# Designing a minibinder for a cyclophilin-like fold protein

The target is a cyclophilin-like fold protein from Parabacteroides.

Target sequence: MKHLMALCVLTTIFSLASCGKDDVNATEPVVDTAHRLAIVIGSQTITATLYDNPTSRDFISRLPLTVDLNDYGGTEKVFTPSPELTTDNSPSGMNPQAGDIALFAPWGNIVIYYRNGTSSGSLIPIGRIENGINALNISGTILNVRFELTSVEP

Starting binder: DFDEDEDEDEDLDEDEDEDGGDGGEALRLLRRLQKIANRLRMKSHDIVMKLKKNGIIDDKEVKILKKILKPYHMKIQSLLEELVKKVKELLQ

Computed backbone of the complex, before any changes:
Amino acid sequence: MKHLMALCVLTTIFSLASCGKDDVNATEPVVDTAHRLAIVIGSQTITATLYDNPTSRDFISRLPLTVDLNDYGGTEKVFTPSPELTTDNSPSGMNPQAGDIALFAPWGNIVIYYRNGTSSGSLIPIGRIENGINALNISGTILNVRFELTSVEP
Amino acid sequence: DFDEDEDEDEDLDEDEDEDGGDGGEALRLLRRLQKIANRLRMKSHDIVMKLKKNGIIDDKEVKILKKILKPYHMKIQSLLEELVKKVKELLQ
Repeated sequence: MKHLMALCVLTTIFSLASCGKDDVNATEPVVDTAHRLAIVIGSQTITATLYDNPTSRDFISRLPLTVDLNDYGGTEKVFTPSPELTTDNSPSGMNPQAGDIALFAPWGNIVIYYRNGTSSGSLIPIGRIENGINALNISGTILNVRFELTSVEP
Repeated sequence: DFDEDEDEDEDLDEDEDEDGGDGGEALRLLRRLQKIANRLRMKSHDIVMKLKKNGIIDDKEVKILKKILKPYHMKIQSLLEELVKKVKELLQ
């Protein structure tokens, strides 16, 4: 009884390995397509690439989101995820440029820079805008901004 | 100002593509004040972290100081935004 079960398990594993022979090499550029973000403001869409770190993965796990973006200092559009994102084991420190997306750890808010910001050791890089940044160049709060992934891989 | 001249120069260079048009000089100067206020925010948090690193304050005191500092930085930016709005109205 017990020896027969062990033999069946080994045979099953071998069969699966044989079926994988024609598998596609994982040569596809997985990074860009697997971690792409759309930020939707009315009829406009901003596209961004998200980095791979624990804080970015936590942010991804919360999507989709619809939030209001507040302005801070004429350079930042911001919102605070609830609960706050993890900061553990993520890189920290950057000199933010227009197009950068970061977490400002002391306040726990996501920051989208539409103008160059100020260097800080407490900024965690989240991603970077590729297209559409000018949609953020609006005074004050932007209502009902939707954040969603645009590339979903099985 | 006098302790962050490098950052001011970099910020000014980054903003030289101003689209503001007429009255843009005054608004450019007011945006500079907003950037100076943001440097104040960053330095205040750097000081808190330095106090912790040197063992002067603990994690609980860090949390308290962050709670105290945030509303003041928010108020400073709110006042600067109001100032920008008033200058825009005056220059129209």

However plausible they look, all structures and binding effects here are computed, not measured.

## Round 1: R31G and R41E

After R31G and R41E, is the binder predicted to attach better? No, far less well.

Both swaps lie in the binder's first helix. Arg31 sits near the target's like-charged Arg115, while Arg41 rests against the target's Tyr72, Phe104 and Trp107 and forms a salt bridge with its Glu76. The variant cannot be placed reliably. Glutamate probably repels Glu76, and glycine may loosen the helix.

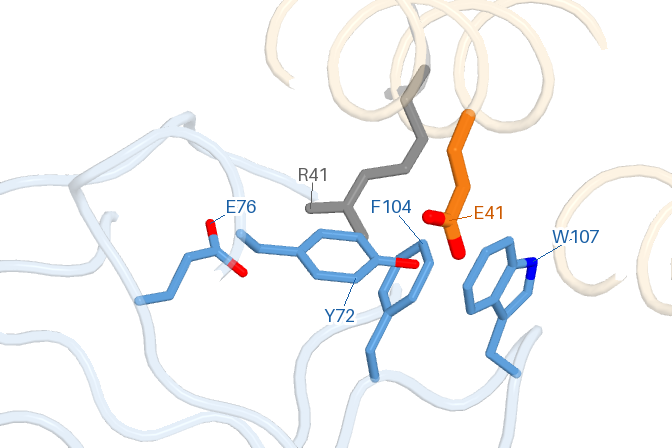
R41E beside target Tyr72, Glu76, Phe104 and Trp107, with the old side chain gray, the new one orange and target residues blue. Throughout, dashed lines are the polar contacts of just the one model drawn; the description keeps to bonds found in a majority of the models.

## Round 2: H73F and Q77N

How does the H73F, Q77N variant compare with the running best in predicted affinity? It outperforms it, and both swaps are kept.

In the binder's second helix, Phe73 retains histidine's contact with target Trp107 and adds a backbone hydrogen bond to target Tyr72. Asn77 stays against Tyr72 and hydrogen-bonds to the target's Gly73 backbone, where glutamine merely touched that residue. The binder shifts, bringing its Met42, His45 and Asp46 against target Leu123, Trp107 and Ser120, respectively. A greasier ring and a shorter amide may seat it better, though their effects cannot be separated.

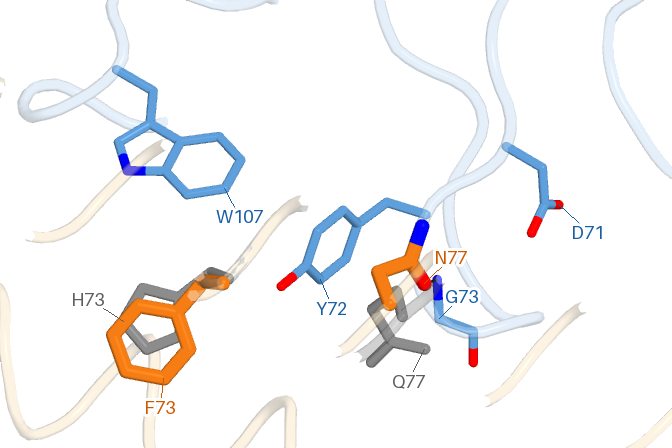
Q77N and H73F with target Asp71, Tyr72, Gly73 and Trp107, the old binder laid onto the new pose.

## Round 3: R39E and K70I

What do R39E and K70I do to predicted binding? Weaken.

Binder position 39, in the first helix, still touches target Thr118, and position 70, in the second, still touches target Trp107. But the binder moves, its Met42 leaving target Leu123 and its Asp46 leaving target Ser120 and Gly121. The long original side chains may hold the pose better.

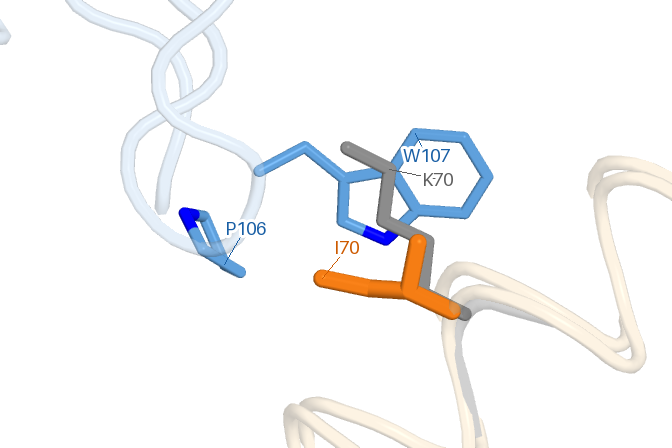
K70I beside target Pro106 and Trp107.

## Round 4: K53W and N77T

Do K53W and N77T help the modelled binder attach? No, it attaches much less well.

Neither residue at first-helix position 53 steadily contacts the target. The binder's Thr77 hydrogen-bonds to target Tyr72 instead of the Gly73 backbone. The pose shifts, and although new hydrogen bonds appear, binder Phe73 loses its own to Tyr72. Threonine's branched shape may fit poorly here.

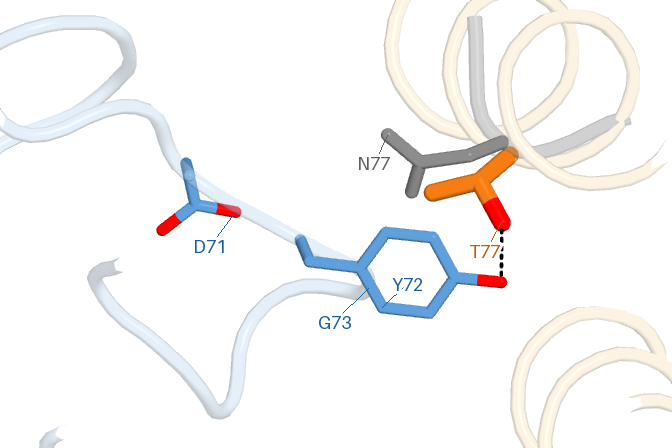
N77T beside target Asp71, Tyr72 and Gly73.

## Round 5: Q34Y and R41M

Where does the Q34Y, R41M variant stand against the running best in expected affinity? It falls far short.

No trustworthy placement emerges. Methionine is long like the binder's Arg41 but cannot replace its salt bridge to target Glu76. Tyrosine may also be too bulky where Gln34, in the first helix, meets the target's Gly73 loop.

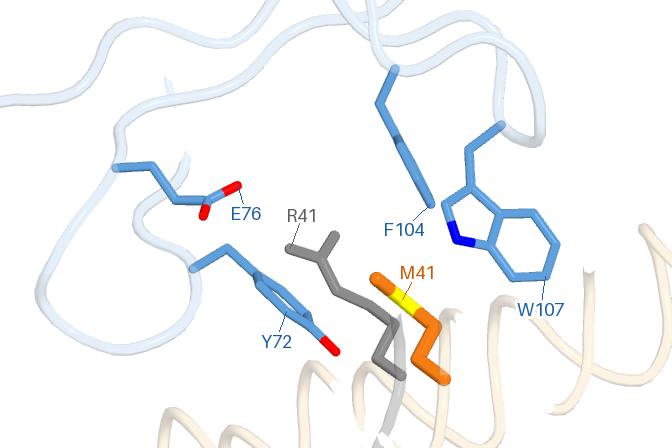
R41M beside target Tyr72, Glu76, Phe104 and Trp107.

## Round 6: Q34D and E81Q

What is the computed binding consequence of Q34D and E81Q? Decline, and a large one.

Gln81, in the binder's second helix, replaces a like-charge encounter with hydrogen bonds to target Asp71. However, the shorter Asp34 only grazes target Gly73 and Gly74. The binder shifts, and its Arg39, Met42 and His45 lose contact with target Thr118, Leu123 and Trp107, respectively. The local gain apparently cannot offset these losses.

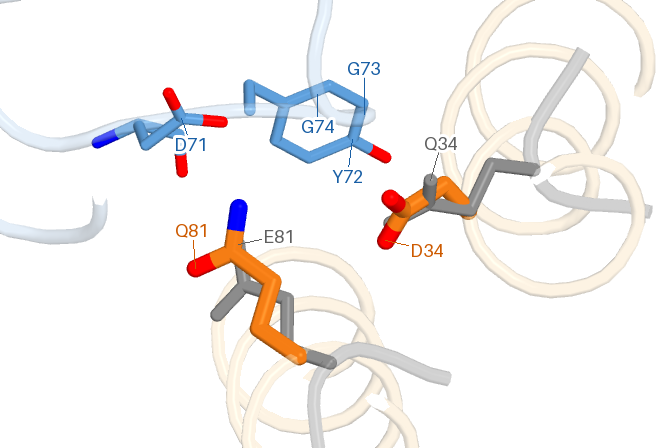
E81Q and Q34D with target Asp71, Tyr72, Gly73 and Gly74.

## Round 7: N77F and E81L

With N77F and E81L, should the binder attach better? No, the prediction is far worse.

Its position on the target becomes uncertain. Leucine removes the binder's charge near target Asp71, but phenylalanine cannot make Asn77's hydrogen bond to the target's Gly73 backbone and may crowd that loop.

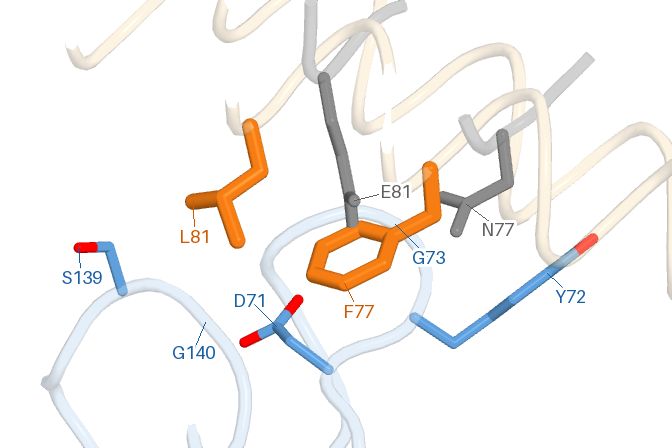
N77F and E81L with target Asp71, Tyr72, Gly73, Ser139 and Gly140.

## Round 8: E14L, H45Y and N54Q

How does predicted affinity with E14L, H45Y and N54Q compare with that of the running best? It is higher, and all three swaps carry forward.

Binder positions 14, in the loop, and 54, in the first helix, have no lasting target contact before or after. Like histidine, Tyr45 in the first helix lies against target Phe104, Pro106 and Trp107 and hydrogen-bonds to Trp107. Its larger ring may cover this hydrophobic patch better, though the swap is not tested alone. The pose shifts, costing binder Asp46 a hydrogen bond to target Ser122.

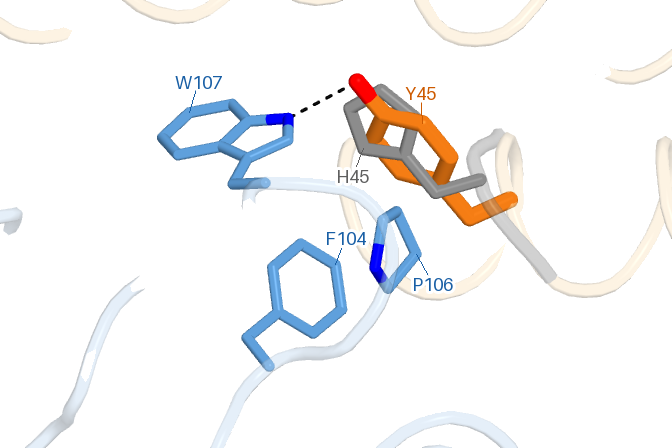
H45Y beside target Phe104, Pro106 and Trp107.

## Round 9: R31Y, K35P and E81D

What verdict describes the modelled effect of R31Y, K35P and E81D on binding? Decline.

The binder's Arg31 touches target Arg115, its Lys35 brushes target Asn116 and Thr118, and its Glu81 lies near target Asp71. None of the replacements maintains a contact. Proline within the first helix may disrupt it enough to outweigh any relief from like charges.

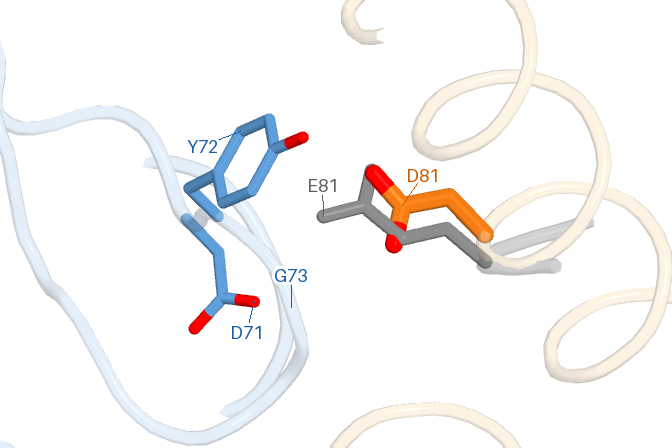
E81D beside target Asp71, Tyr72 and Gly73.

## Round 10: D13G, D19P and R41E

Is attachment expected to improve after D13G, D19P and R41E? No, it worsens sharply.

In the binder's loop, Gly13 drops aspartate's hydrogen bond to target Asn116, while position 19 stays out of contact. Glu41 hydrogen-bonds to target Tyr72 but gives up arginine's hold on target Glu76, Phe104 and Trp107. Binder Phe73 also loses Tyr72 and Trp107. As in round 1, charge reversal beside Glu76 is a likely cause.

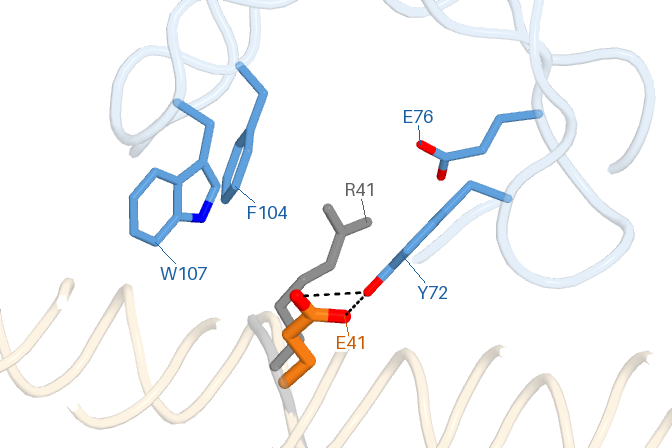
R41E beside target Tyr72, Glu76, Phe104 and Trp107.

## Round 11: E18Q, D46E and F73K

How does the E18Q, D46E, F73K variant measure up to the running best in computed affinity? It falls well short.

Binder loop position 18 loses a faint contact with target Arg115. Glu46, in the first helix, trades aspartate's hydrogen bond to the target's Gly121 backbone for bonds to Ser120 and Ser122. Binder Lys73 touches target Tyr72 but loses both the backbone bond to it and the Trp107 contact. Binder Arg41 also leaves target Phe104 and Trp107, suggesting that gains nearby cannot replace the aromatic cluster.

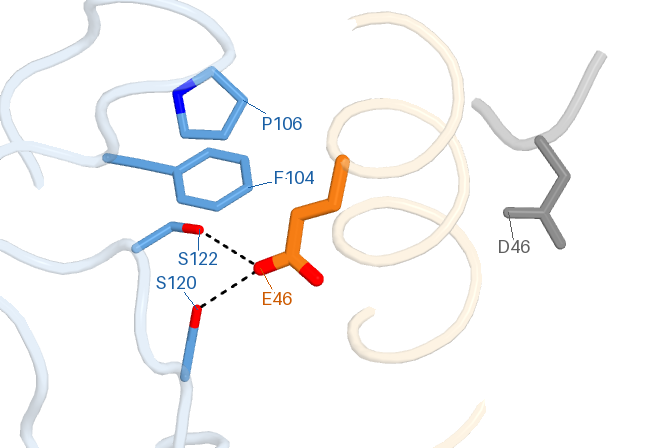
D46E with target Phe104, Pro106, Ser120 and Ser122, the old binder laid onto the new pose.

## Round 12: R31H, F73L and E81R

Briefly, what follows for predicted binding from R31H, F73L and E81R? A steep decline.

Binder His31 still touches target Arg115, Leu73 preserves phenylalanine's contacts, and Arg81 meets target Gly140 without pairing with Asp71. Binder Arg39 and Asp46 release target Thr118 and Gly121, while other contacts form. These changes do not readily explain so large a drop.

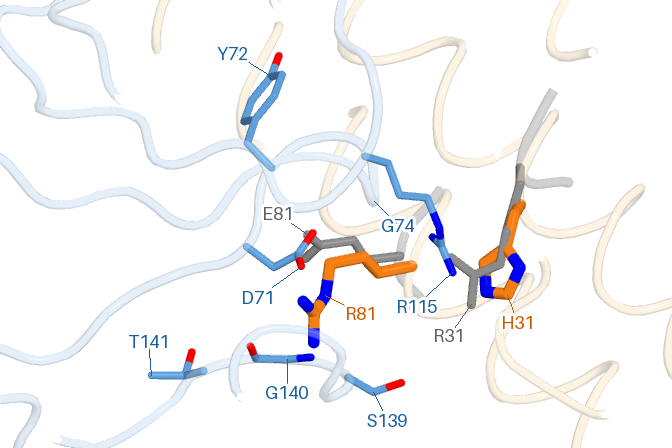
E81R and R31H with target Asp71, Tyr72, Gly74, Arg115, Ser139, Gly140 and Thr141.

## Round 13: D17E and K53Q

Do D17E and K53Q make the binder attach better in the prediction? No, about as before, and neither is kept.

Binder positions 17, in the loop, and 53, in the first helix, make no persistent target contact in either form, so these mild swaps probably have little to disturb.

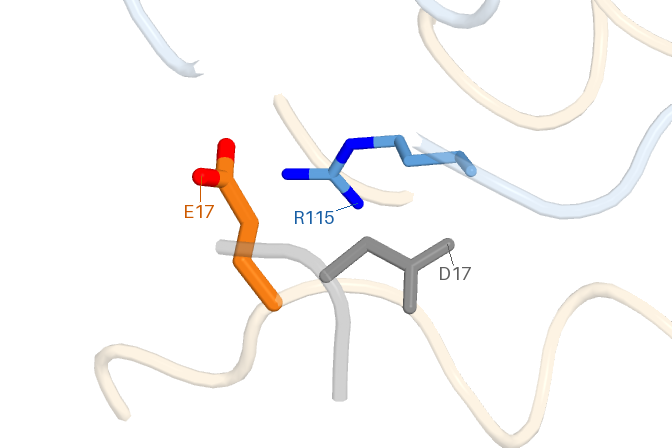
D17E with target Arg115.

## Round 14: E18D, K35E and N77S

How does the E18D, K35E, N77S variant compare in expected affinity? It closely matches the running best, which stays unchanged.

Binder positions 18 and 35 lose only glancing contacts. Like asparagine, Ser77 rests against target Tyr72 and hydrogen-bonds to the target's Gly73 backbone. A small polar group able to make that bond seems sufficient.

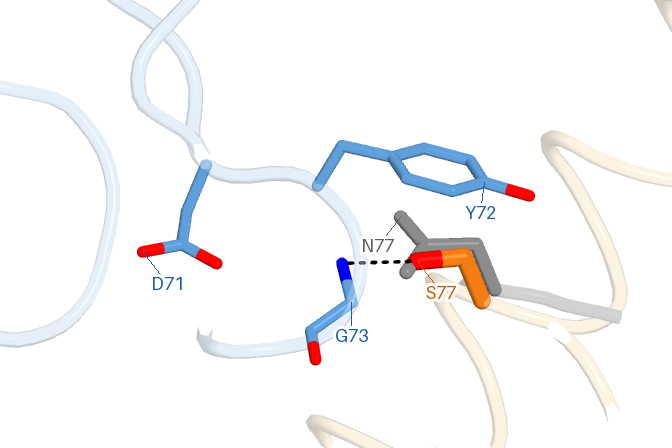
N77S beside target Asp71, Tyr72 and Gly73.

## Round 15: D15E and N77L

In short, what is the modelled binding consequence of D15E and N77L? A large decline.

Binder loop position 15 remains out of contact. Leu77, though close to asparagine in size, touches target Tyr72 without bonding to the Gly73 backbone. Binder Arg41 loses its Tyr72 contact, and binder Asn38 and Phe73 lose hydrogen bonds to target Thr118 and Tyr72. The missing polar group probably unsettles the wider interface.

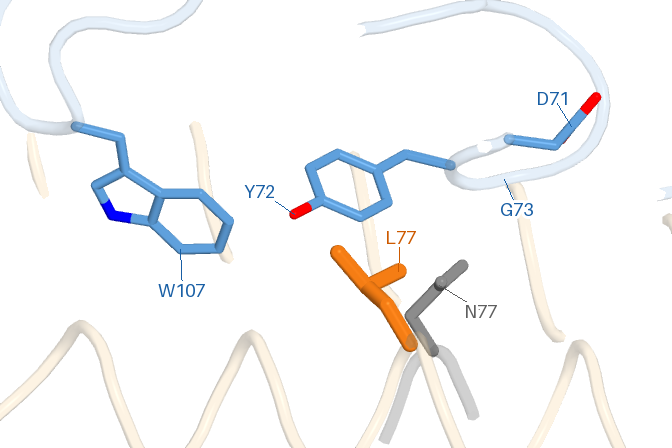
N77L beside target Asp71, Tyr72, Gly73 and Trp107.

## Round 16: D13L and N38E

After D13L and N38E, is the binder expected to attach better? No, much the same, so the running best stands.

Binder Leu13 gives up the hydrogen bond to target Asn116. Glu38, in the first helix, keeps asparagine's bond to target Thr118 and reaches target Tyr72, but brings negative charge near target Glu76. Gains and losses may cancel.

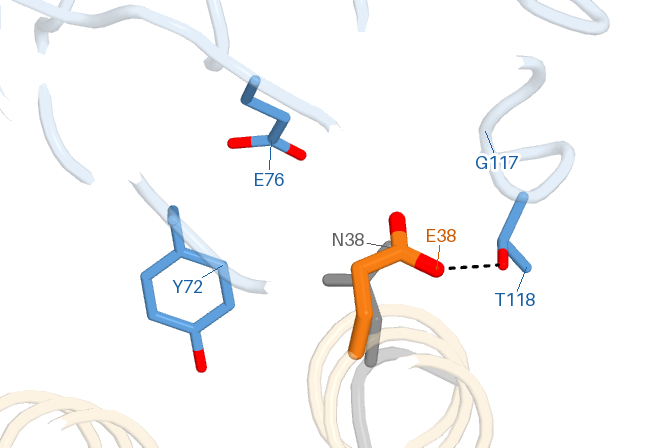
N38E with target Tyr72, Glu76, Gly117 and Thr118.

## Round 17: D13E and R31I

Where do D13E and R31I leave predicted affinity? Close to that of the running best, and neither swap is adopted.

Binder Glu13 loses the bond to target Asn116, and Ile31 loses both contact and repulsion with target Arg115. Neither interaction appears essential.

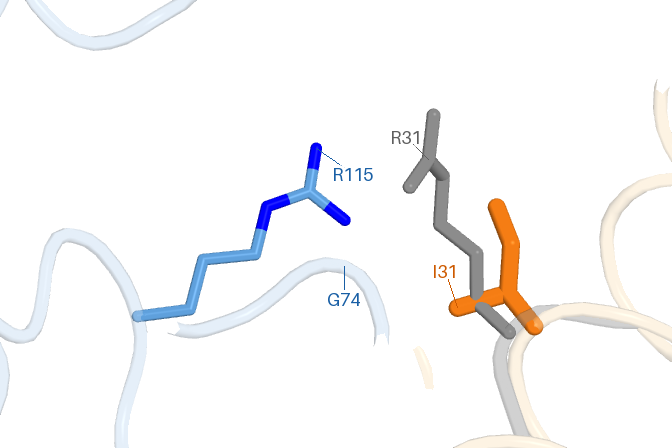
R31I with target Gly74 and Arg115.

## The overall best

The round 8 design, carrying E14L, H45Y, N54Q, H73F and Q77N, is predicted to bind better than the starting binder, and its interface is modelled with confidence.

Final binder: DFDEDEDEDEDLDLDEDEDGGDGGEALRLLRRLQKIANRLRMKSYDIVMKLKKQGIIDDKEVKILKKILKPYFMKINSLLEELVKKVKELLQ

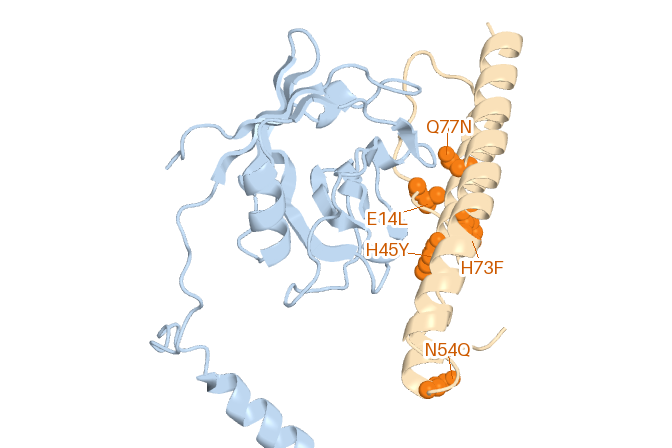
The final complex, target pale blue and binder pale orange, with side chains that differ from the start as orange spheres.

## What this target wants

The predictions favor two helices covering the target's Tyr72, Phe104, Pro106 and Trp107. They favor arginine at binder position 41, reaching across the aromatic rings to target Glu76, and aromatic side chains at 45 and 73, supported by Met42, Lys70 and Met74. Binder position 77 appears to need a small polar residue, asparagine or serine, that bonds to the target's Gly73 backbone. At position 38, asparagine or glutamate can bond to target Thr118.

Although swaps are never tested singly, the predictions argue against losing the positive charge at binder position 41, placing threonine or hydrophobic residues at 77, replacing Gln34 or Phe73, and putting proline in the first helix. No variant that alters Glu81 improves, despite its proximity to target Asp71. The binder's acidic loop and position 31 appear more tolerant.